# An antibody Fv against a helix-turn-helix protein

The surface this antibody covers is built from helices and their neighboring loops, with a hydrophobic patch lying beside a cluster of acidic side chains. It belongs to an HTH cro/C1-type domain-containing protein from Eubacteriales. Every structure and effect described here comes from a model and remains unverified by experiment.

Target: MQYMFADNIKQFKEKNNLTFRELAKTLKVSYAILEQLVNKKREKARLDIICRVAEGLDVEIDDLLFTNIYSN

Starting antibody: VH: QVQLVQSGAEVKKPGASVKVSCKASGYTFTSRFVNWVRQAPGQGLEWMGWIYPRSGGTNYAQKVQGRVTMTADTSTSTAYMDLRSLRSDDTAVYYCARFRYTVSGGKLTAKTVWGQGTTVTVSS VL: DIVMTQTPLSLSVTPGQPASISCKSSQSLLFSDDFTFLYWYLQKPGQPPQLLIYEVSNRASGVPDRFSGSGSGTDFTLKISRVEAEDVGIYYCMQSVQPPYTFGQGTKVEIK

Folding the sequences together gives this model.
């Protein structure tokens, strides 16, 4: 099963033309954590971060982690 | 309410095939994995695979790889499990199920839904 | 494949007494630093399984507080502080950290 968490965050940022700073405000996650996730310096995230991202993207956690939510 | 309603019991001979349906309601069918789990008489639960209806992507357990096809019809919100070349040890109750984590009030929660089960009997 | 091993496979319990079920996995069920993909289910006679516990220790909606889950990594425990007649059935742990999703063998709980 492919882990899609970082890719989904990256695609959300790109589709909404957000800076990392704007993304951090939108997701309520620190800039540093988001940059590490999107730049693949951190593949693991703590549960509170996963929950905040899921709420911010308005998706369920399993979809966020394991599917490409931006595929056709 | 979220529901999974399955097709009725089937009696089959060895070598035949069976197609079990699982009709979903009360949620967005295309964006959720549908799992298939079976239980032989007096035995434990055995995961068979899942389908992701939006993409049609599947993952099958090794024991049934090559004999199973899982499909989804998004227009009817129905998942199907087709098991071929039936053997007597395929006699089981077959369930469709959803296992998912979501967020409610900023906190992790989970919901699971199981179909009522479909008894498949394979006998000569 | 991640093997899930439950002990004991059968329990006979006097009503009102505690019960404890162990589940051990052949690999860590930790997905991230603090997110573990472990469920507990109860299958009452003639019914499909029903969710009791998710993410190791969280009770599902409507599950009484006499049920508690604990553990980490590869070792997990379900406890029933006071077994009641409605608790009879087969208890399963399940991992969903990776396919194939796997269940323990089940623990049958009976009232004696």
């Amino acid at each position: 099963m492919q882990y899609m968490f970082a890719d989904n965050i990256k695609q959300f940022k790109e589709k909404n033309n957000l800076t990392f700073r704007e993304l951090a405000k939108t997701l309520k996650v620190s800039y540093a954590i988001l940059e590490q996730l999107v730049n693949k310096k951190r593949e693991k995230a703590r549960l509170d971060i996963i929950c905040r991202v899921a709420e911010g993207l308005d998706v369920e956690i399993d979809d966020l982690l394991f599917t490409n939510i931006y595929s056709n | 309410q979220v529901q999974l309603v399955q097709s009725g019991a089937e009696v089959k001979k060895p070598g035949a095939s069976v197609k079990v349906s699982c009709k979903a309601s009360g949620y967005t069918f295309t964006s959720r994995f549908v799992n298939w789990v079976r239980q032989a008489p007096g035995q434990g639960l055995e995961w068979m695979g899942w389908i992701y209806p939006r993409s049609g992507g599947t993952n099958y357990a090794q024991k049934v790889q090559g004999r199973v096809t899982m499909t989804a019809d998004t227009s009817t919100s129905t998942a199907y499990m087709d098991l071929r070349s039936l053997r007597s040890d395929d006699t089981a109750v077959y369930y469709c199920a959803r296992f998912r984590y979501t967020v409610s009030g900023g906190k992790l929660t989970a919901k699971t839904v199981w179909g009522q089960g479909t008894t498949v009997t394979v006998s000569s | 494949d991640i093997v899930m091993t439950q002990t004991p496979l059968s329990l006979s319990v006097t009503p009102g007494q505690p019960a404890s079920i162990s589940c051990k996995s052949s690999q860590s069920l930790l997905f991230s630093d603090d997110f573990t993909f472990l469920y507990w289910y109860l299958q009452k006679p003639g019914q499909p399984p029903q969710l009791l516990i998710y993410e190791v220790s969280n009770r599902a909606s409507g599950v009484p507080d006499r049920f508690s889950g604990s553990g980490s990594g590869t070792d997990f425990t379900l406890k029933i502080s006071r077994v009641e007649a409605e608790d009879v059935g087969i208890y399963y742990c399940m991992q969903s950290v990776q396919p194939p999703y796997t269940f323990g063998q089940g623990t049958k709980v009976e009232i004696k």

Numbering runs sequentially along each chain, not by an antibody scheme. Each variant is made from the current lead, initially the starting antibody, and compared with it.

## The acidic cluster and the hydrophobic patch

Is the heavy Arg32→Phe + heavy Arg98→Ala variant a weaker or stronger partner for the target?

Result: Much weaker, the model predicts. In the lead, Arg32 forms salt bridges with target Glu60 and Asp63, while Arg98 only grazes Glu60. The variant cannot be placed reliably. Removing two positive charges beside an acidic cluster may be the cause, though their effects cannot be separated.

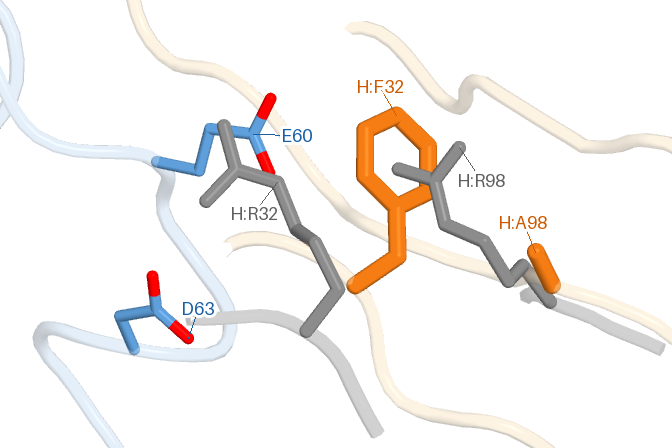
Heavy Arg32→Phe + heavy Arg98→Ala, overlaid on the lead's pose near target Glu60 and Asp63, with old side chains gray, new ones orange and target residues blue. The close-ups each come from a single predicted structure, whose polar contacts are dashed; the text counts only contacts that most of the models share.

Is this binder improved by heavy Arg32→Asn + light Phe31→Gly + light Ser32→Trp?

Result: It appears not; predicted binding worsens sharply. Besides the Arg32 salt bridges, the lead has Phe31 against target Tyr3, Leu65 and Phe66, and Ser32 hydrogen-bonded to the target Ala45 backbone. No dependable pose emerges. Glycine could leave a hydrophobic gap, and tryptophan could crowd a spot that held a small residue.

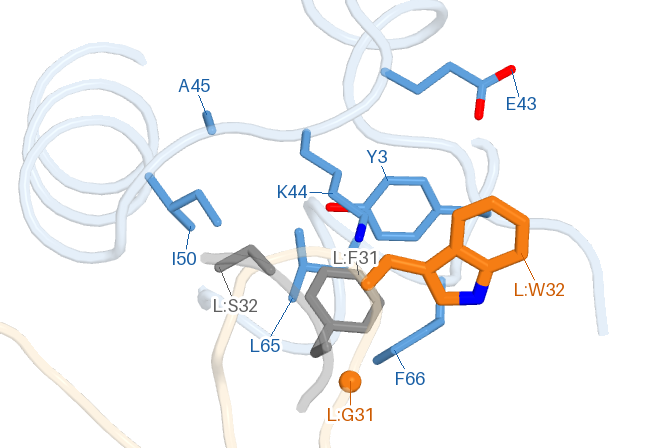
Light Ser32→Trp + light Phe31→Gly, with target residues including Tyr3, Ala45, Leu65 and Phe66.

With heavy Thr102→Val + light Phe37→Val, is binding tightened or loosened?

Result: Loosened, by the look of the model. Thr102 rests on target Glu60 and Phe37 on target Phe66, but neither valine keeps a steady contact. The pose shifts, and heavy Tyr101 loses its backbone hydrogen bonds to target Ile61 and Asp62. Valine lacks both threonine's hydroxyl and phenylalanine's reach, and either could matter.

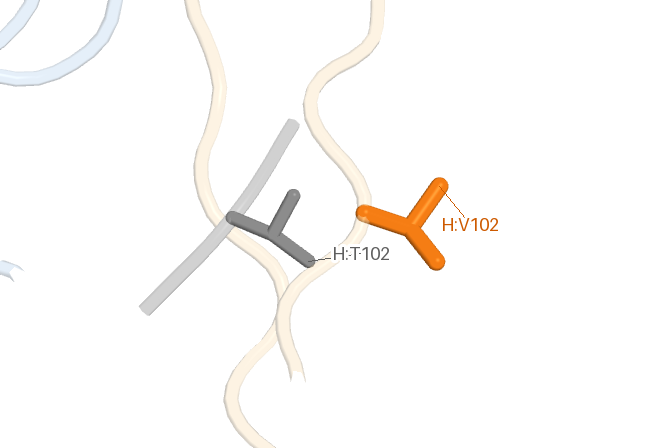
Heavy Thr102→Val, with the old binder overlaid on the new pose and no target residue near enough to draw.

Is the heavy Tyr52→Lys + light Phe31→Ile + light Tyr101→Arg variant worse at binding than the current lead?

Result: Yes, far worse in the prediction. Three aromatic contacts are replaced together: Tyr52 on target Thr67, Phe31 on the hydrophobic patch, and light Tyr101 on target Met1. The model settles on no clear arrangement, leaving the blame unassigned.

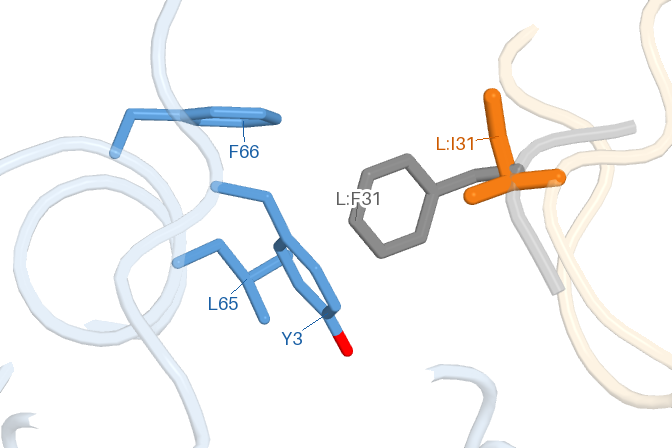
Light Phe31→Ile, overlaid on the lead's pose beside target Tyr3, Leu65 and Phe66.

## CDR-H3 and its neighboring loops

Is heavy Tyr101→Asp + heavy Gly105→Leu likely to harm binding?

Result: Yes, it is predicted to be very harmful. Heavy Tyr101 lies against target Ile61 and hydrogen-bonds through its backbone to Ile61 and Asp62; Gly105 just brushes target Glu55. The variant's position is uncertain. Aspartate may be repelled by the nearby acids, and leucine may restrict the loop.

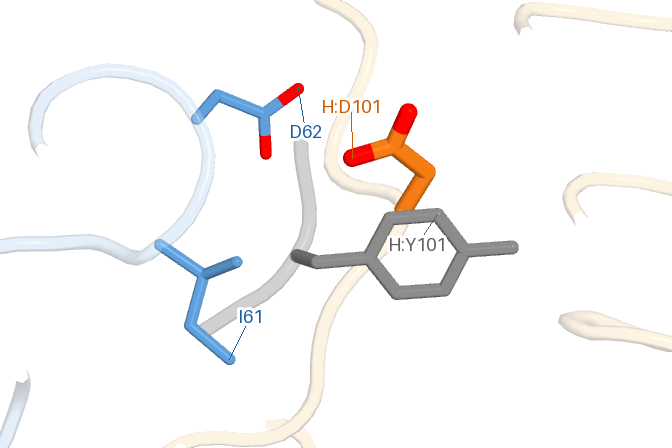
Heavy Tyr101→Asp, overlaid on the lead's pose beside target Ile61 and Asp62.

Does heavy Ser31→Asp + heavy Tyr101→Ile + light Phe31→Ile make a weaker or stronger partner?

Result: Much weaker, it appears from the model. Ser31 sits at the edge of target Asp63, where another acid may be unwelcome. The isoleucines stay hydrophobic but cannot reproduce the flat rings that meet target Ile61 and the patch around Leu65. No reliable pose is found.

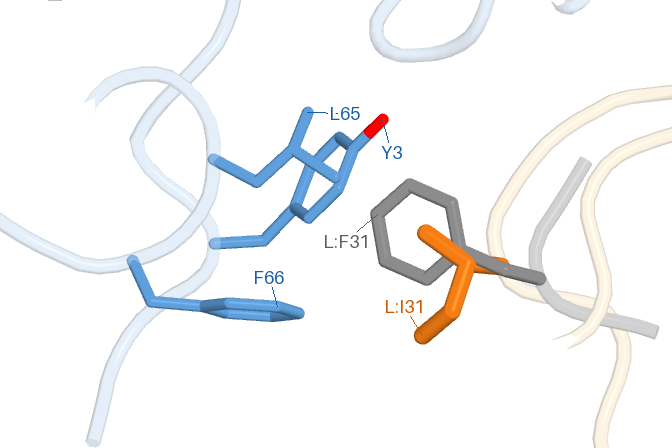
Light Phe31→Ile, with target Tyr3, Leu65 and Phe66.

Is the binder improved by heavy Tyr52→Ile alone?

Result: It appears not; computed binding worsens. Isoleucine fails to keep tyrosine's contact with target Thr67, and heavy Tyr101 loses its hydrogen bond to target Asp62. New contacts, including a salt bridge from heavy Arg98 to target Glu60, do not compensate. This isolated mutation suggests that the ring's reach and shape matter.

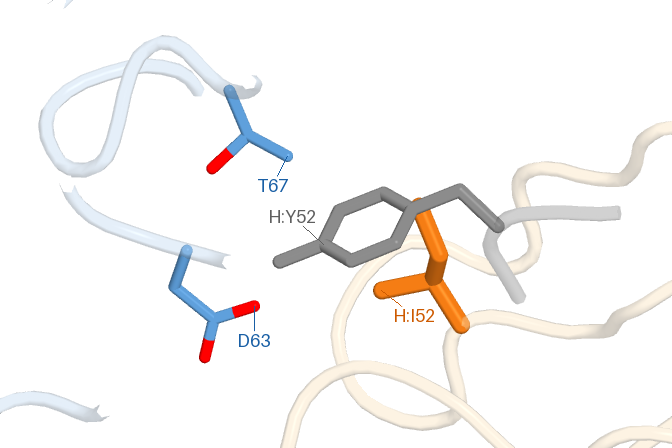
Heavy Tyr52→Ile, with target Asp63 and Thr67.

With heavy Gly106→Arg + heavy Lys107→Ser, does binding tighten or loosen?

Result: It loosens greatly, by the look of the prediction. The Gly106 backbone hydrogen-bonds to target Glu55, while Lys107 scarcely reaches target Cys51. The variant has no trustworthy pose. Arginine might seem a good partner for glutamate, but the loop may need glycine's small size and unusual backbone angles.

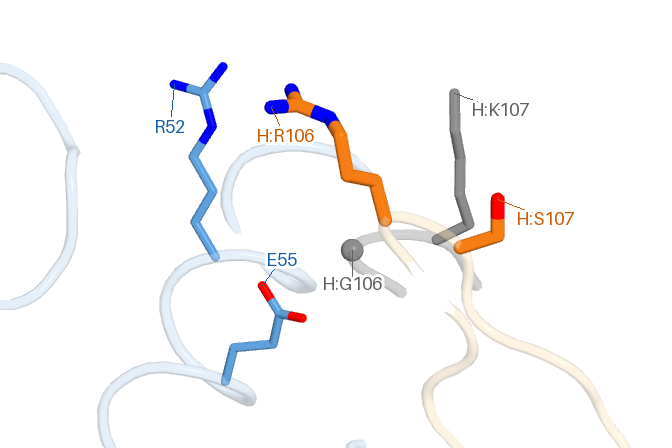
Heavy Gly106→Arg + heavy Lys107→Ser, overlaid on the lead's pose near target Arg52 and Glu55.

## The charged sites and the packing between them

Is the heavy Arg32→Lys + heavy Phe99→Trp variant worse at binding than the current lead?

Result: No, it is predicted to be better, and it becomes the current lead. Lysine keeps the salt bridges to target Glu60 and Asp63, and tryptophan, like phenylalanine, only skims target Asp62. These contacts do not explain the gain.

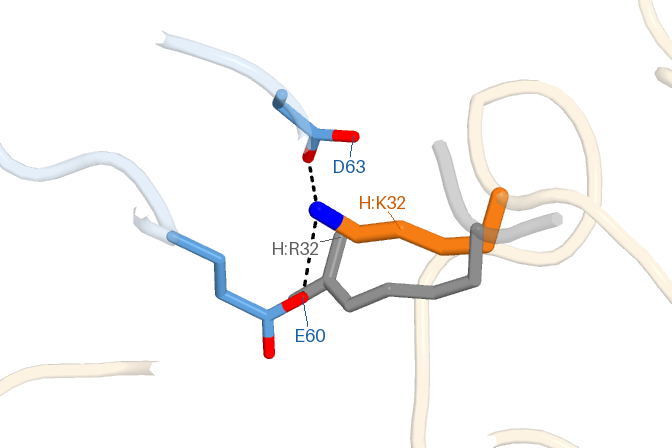
Heavy Arg32→Lys, with target Glu60 and Asp63.

Is heavy Lys32→His + heavy Gly106→Lys + light Phe37→Leu likely to be harmful?

Result: Yes, the expected harm is large. The mutations reach the salt bridges to target Glu60 and Asp63, the backbone bond to Glu55 and the ring contact with Phe66, and the model cannot dock the variant convincingly. A second long side chain at 106 fits the idea that glycine matters, without proving it.

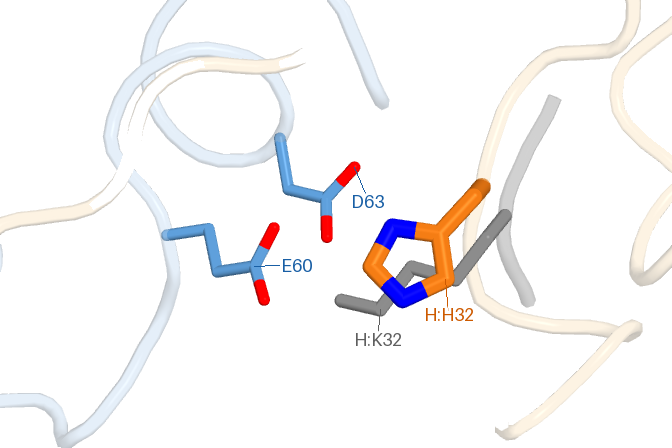
Heavy Lys32→His, with target Glu60 and Asp63.

Is the heavy Ser31→Gly + heavy Tyr101→His + heavy Leu108→Pro variant a weaker or stronger partner?

Result: Far weaker, as modelled. Ser31 has little contact to lose, but Tyr101 covers target Ile61, and Leu108 nestles against target Leu47 and Cys51. No firm pose results. Histidine is smaller and more polar than tyrosine, and proline could distort CDR-H3.

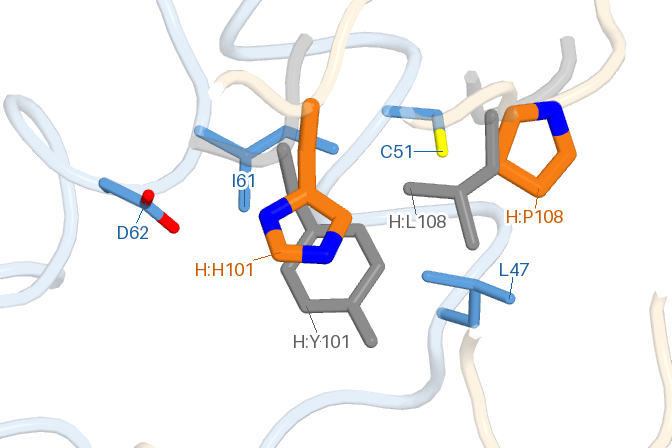
Heavy Tyr101→His + heavy Leu108→Pro, with target Leu47, Cys51, Ile61 and Asp62.

Do heavy Ser31→Ile + heavy Arg100→Tyr + light Phe37→Leu improve the binder?

Result: It appears not; predicted binding falls steeply. Arg100 lies along target Glu60 and Asp62 and forms a salt bridge with Glu60, which tyrosine cannot do. The ring on target Phe66 also goes, and isoleucine adds bulk near target Asp63. The variant's placement is unresolved, and any of these may contribute.

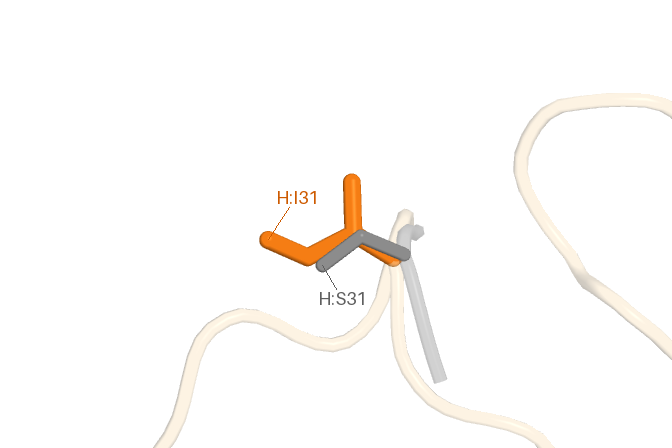
Heavy Ser31→Ile, overlaid on the lead's pose, with no target residue near enough to draw.

With light Asp34→Lys, is binding tightened or loosened?

Result: Greatly loosened, going by the model. Asp34 sits against target Arg46 and Leu47, forming a salt bridge with the former and a hydrogen bond with the latter's backbone. This mutation alone leaves no reliable pose. Lysine probably repels Arg46, and its side chain cannot accept a hydrogen bond from a backbone NH.

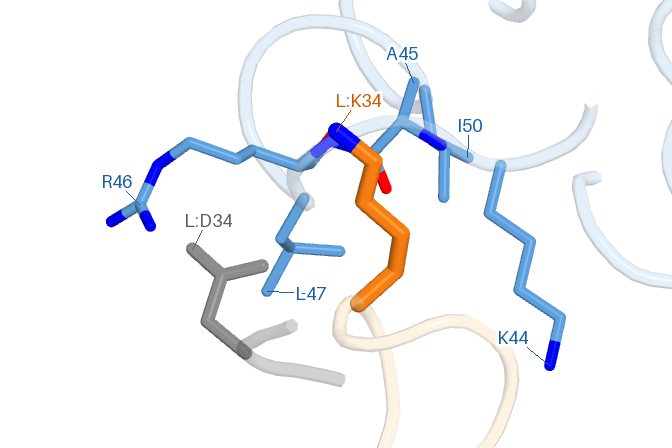
Light Asp34→Lys, overlaid on the lead's pose near target Lys44, Ala45, Arg46, Leu47 and Ile50.

## The rim of the interface

Is the heavy Lys32→His + heavy Arg54→Lys + light Ser32→Gly variant worse at binding than the current lead?

Result: No, the model rates it better, and it takes over as lead. His32 rests on target Glu60 without the salt bridges. Lys54 hydrogen-bonds to the target Ile69 backbone, where arginine only brushed Ser71 and Asn72. Gly32 gives up the bond to target Ala45.

Elsewhere, heavy Phe33 and Trp50 now meet target Phe66, and light Asp33 meets target Arg46. Light Phe31 loses a backbone bond to target Lys44, and light Asp34 loses its salt bridge. No single mutation can take the credit, but the salt bridges at heavy 32 appear dispensable, so histidine alone is an unlikely cause of the earlier loss.

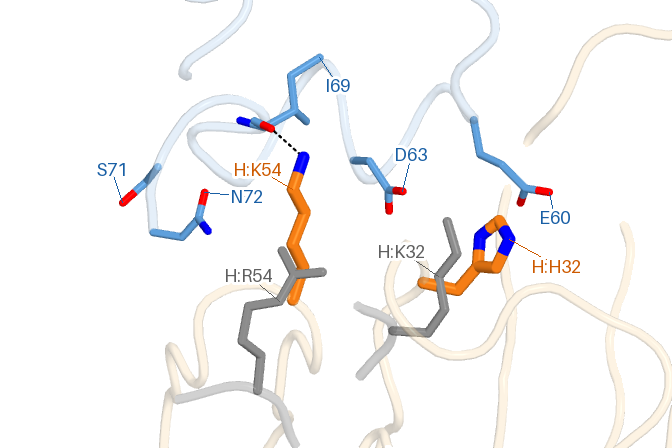
Heavy Lys32→His + heavy Arg54→Lys, with target Glu60, Asp63, Ile69, Ser71 and Asn72.

Is heavy Ser31→Arg + heavy Phe33→His + heavy Arg100→Tyr likely to harm binding?

Result: Yes, severely, the model suggests. Arg31 gains a salt bridge to target Asp58, and His33 trades packing on target Phe66 and Thr67 for hydrogen bonds to Asp63 and Thr67. Tyr100 still touches target Glu60, without a salt bridge. The backbone bonds of heavy Tyr101 disappear, as does the bond from heavy Lys54. The new polar contacts seem a poor exchange.

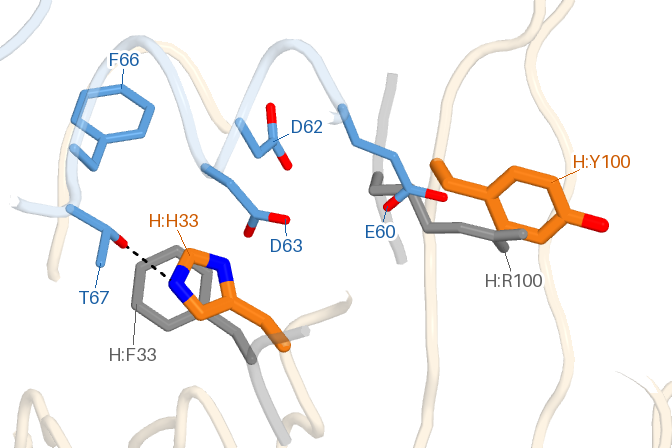
Heavy Phe33→His + heavy Arg100→Tyr, with target Glu60, Asp62, Asp63, Phe66 and Thr67.

Is the light Tyr101→Val variant a weaker or stronger partner?

Result: Stronger, it appears from the prediction, and it becomes the lead. The tyrosine by now only grazes target Phe66, and valine makes no lasting contact. Heavy Thr102 gains a hydrogen bond to target Glu60, while heavy Arg98 loses its salt bridge there. The benefit looks indirect, perhaps from room for the loops to settle.

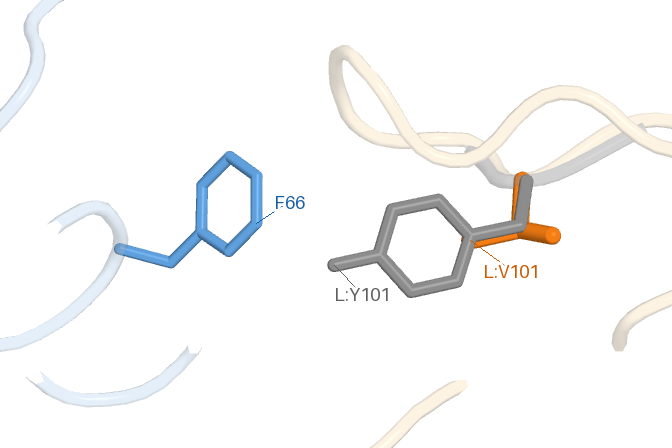
Light Tyr101→Val, with target Phe66.

## The interface as a whole

The best design carries heavy Arg32→His + heavy Arg54→Lys + heavy Phe99→Trp + light Ser32→Gly + light Tyr101→Val. It is predicted to bind far better than the start, with a confidently modelled interface.

Best design: VH: QVQLVQSGAEVKKPGASVKVSCKASGYTFTSHFVNWVRQAPGQGLEWMGWIYPKSGGTNYAQKVQGRVTMTADTSTSTAYMDLRSLRSDDTAVYYCARWRYTVSGGKLTAKTVWGQGTTVTVSS VL: DIVMTQTPLSLSVTPGQPASISCKSSQSLLFGDDFTFLYWYLQKPGQPPQLLIYEVSNRASGVPDRFSGSGSGTDFTLKISRVEAEDVGIYYCMQSVQPPVTFGQGTKVEIK

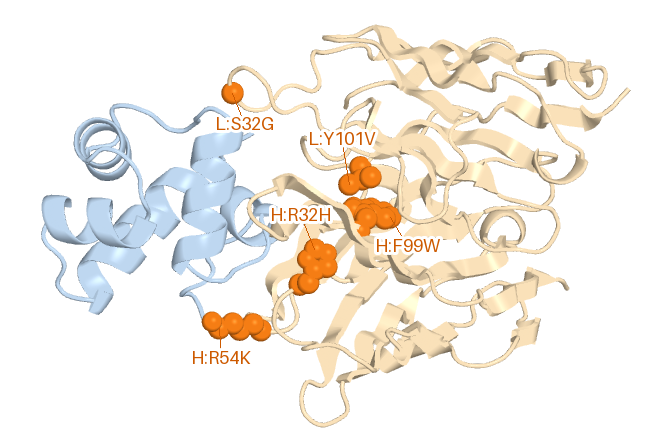
The whole final complex, with the target pale blue, the binder pale orange and side chains that differ from the start as orange spheres.

The predictions favor keeping CDR-H3 anchored along the acidic cluster. Heavy Arg100 supplies a positive charge and Thr102 a hydrogen bond for target Glu60. Heavy Tyr101 bonds through its backbone to target Ile61 and Asp62, and Gly106 to Glu55, while heavy Val103 and Leu108 provide hydrophobic packing.

They also favor aromatic rings at light 31, 35 and 37 and heavy 33 and 50, covering the patch around target Leu47, Ile61, Leu65 and Phe66. Much of this rests on contacts and combined mutations. The isolated evidence supports heavy Tyr52 beside target Thr67, light Asp34 beside the target Leu47 backbone, and the smaller valine at light 101.

The rim appears more adaptable, accepting histidine at heavy 32, lysine at heavy 54 and glycine at light 32. The predictions argue against a positive charge facing target Arg46, long side chains at heavy 106, shrinking the well-packed rings, and gaining polar contacts at the expense of the CDR-H3 backbone bonds.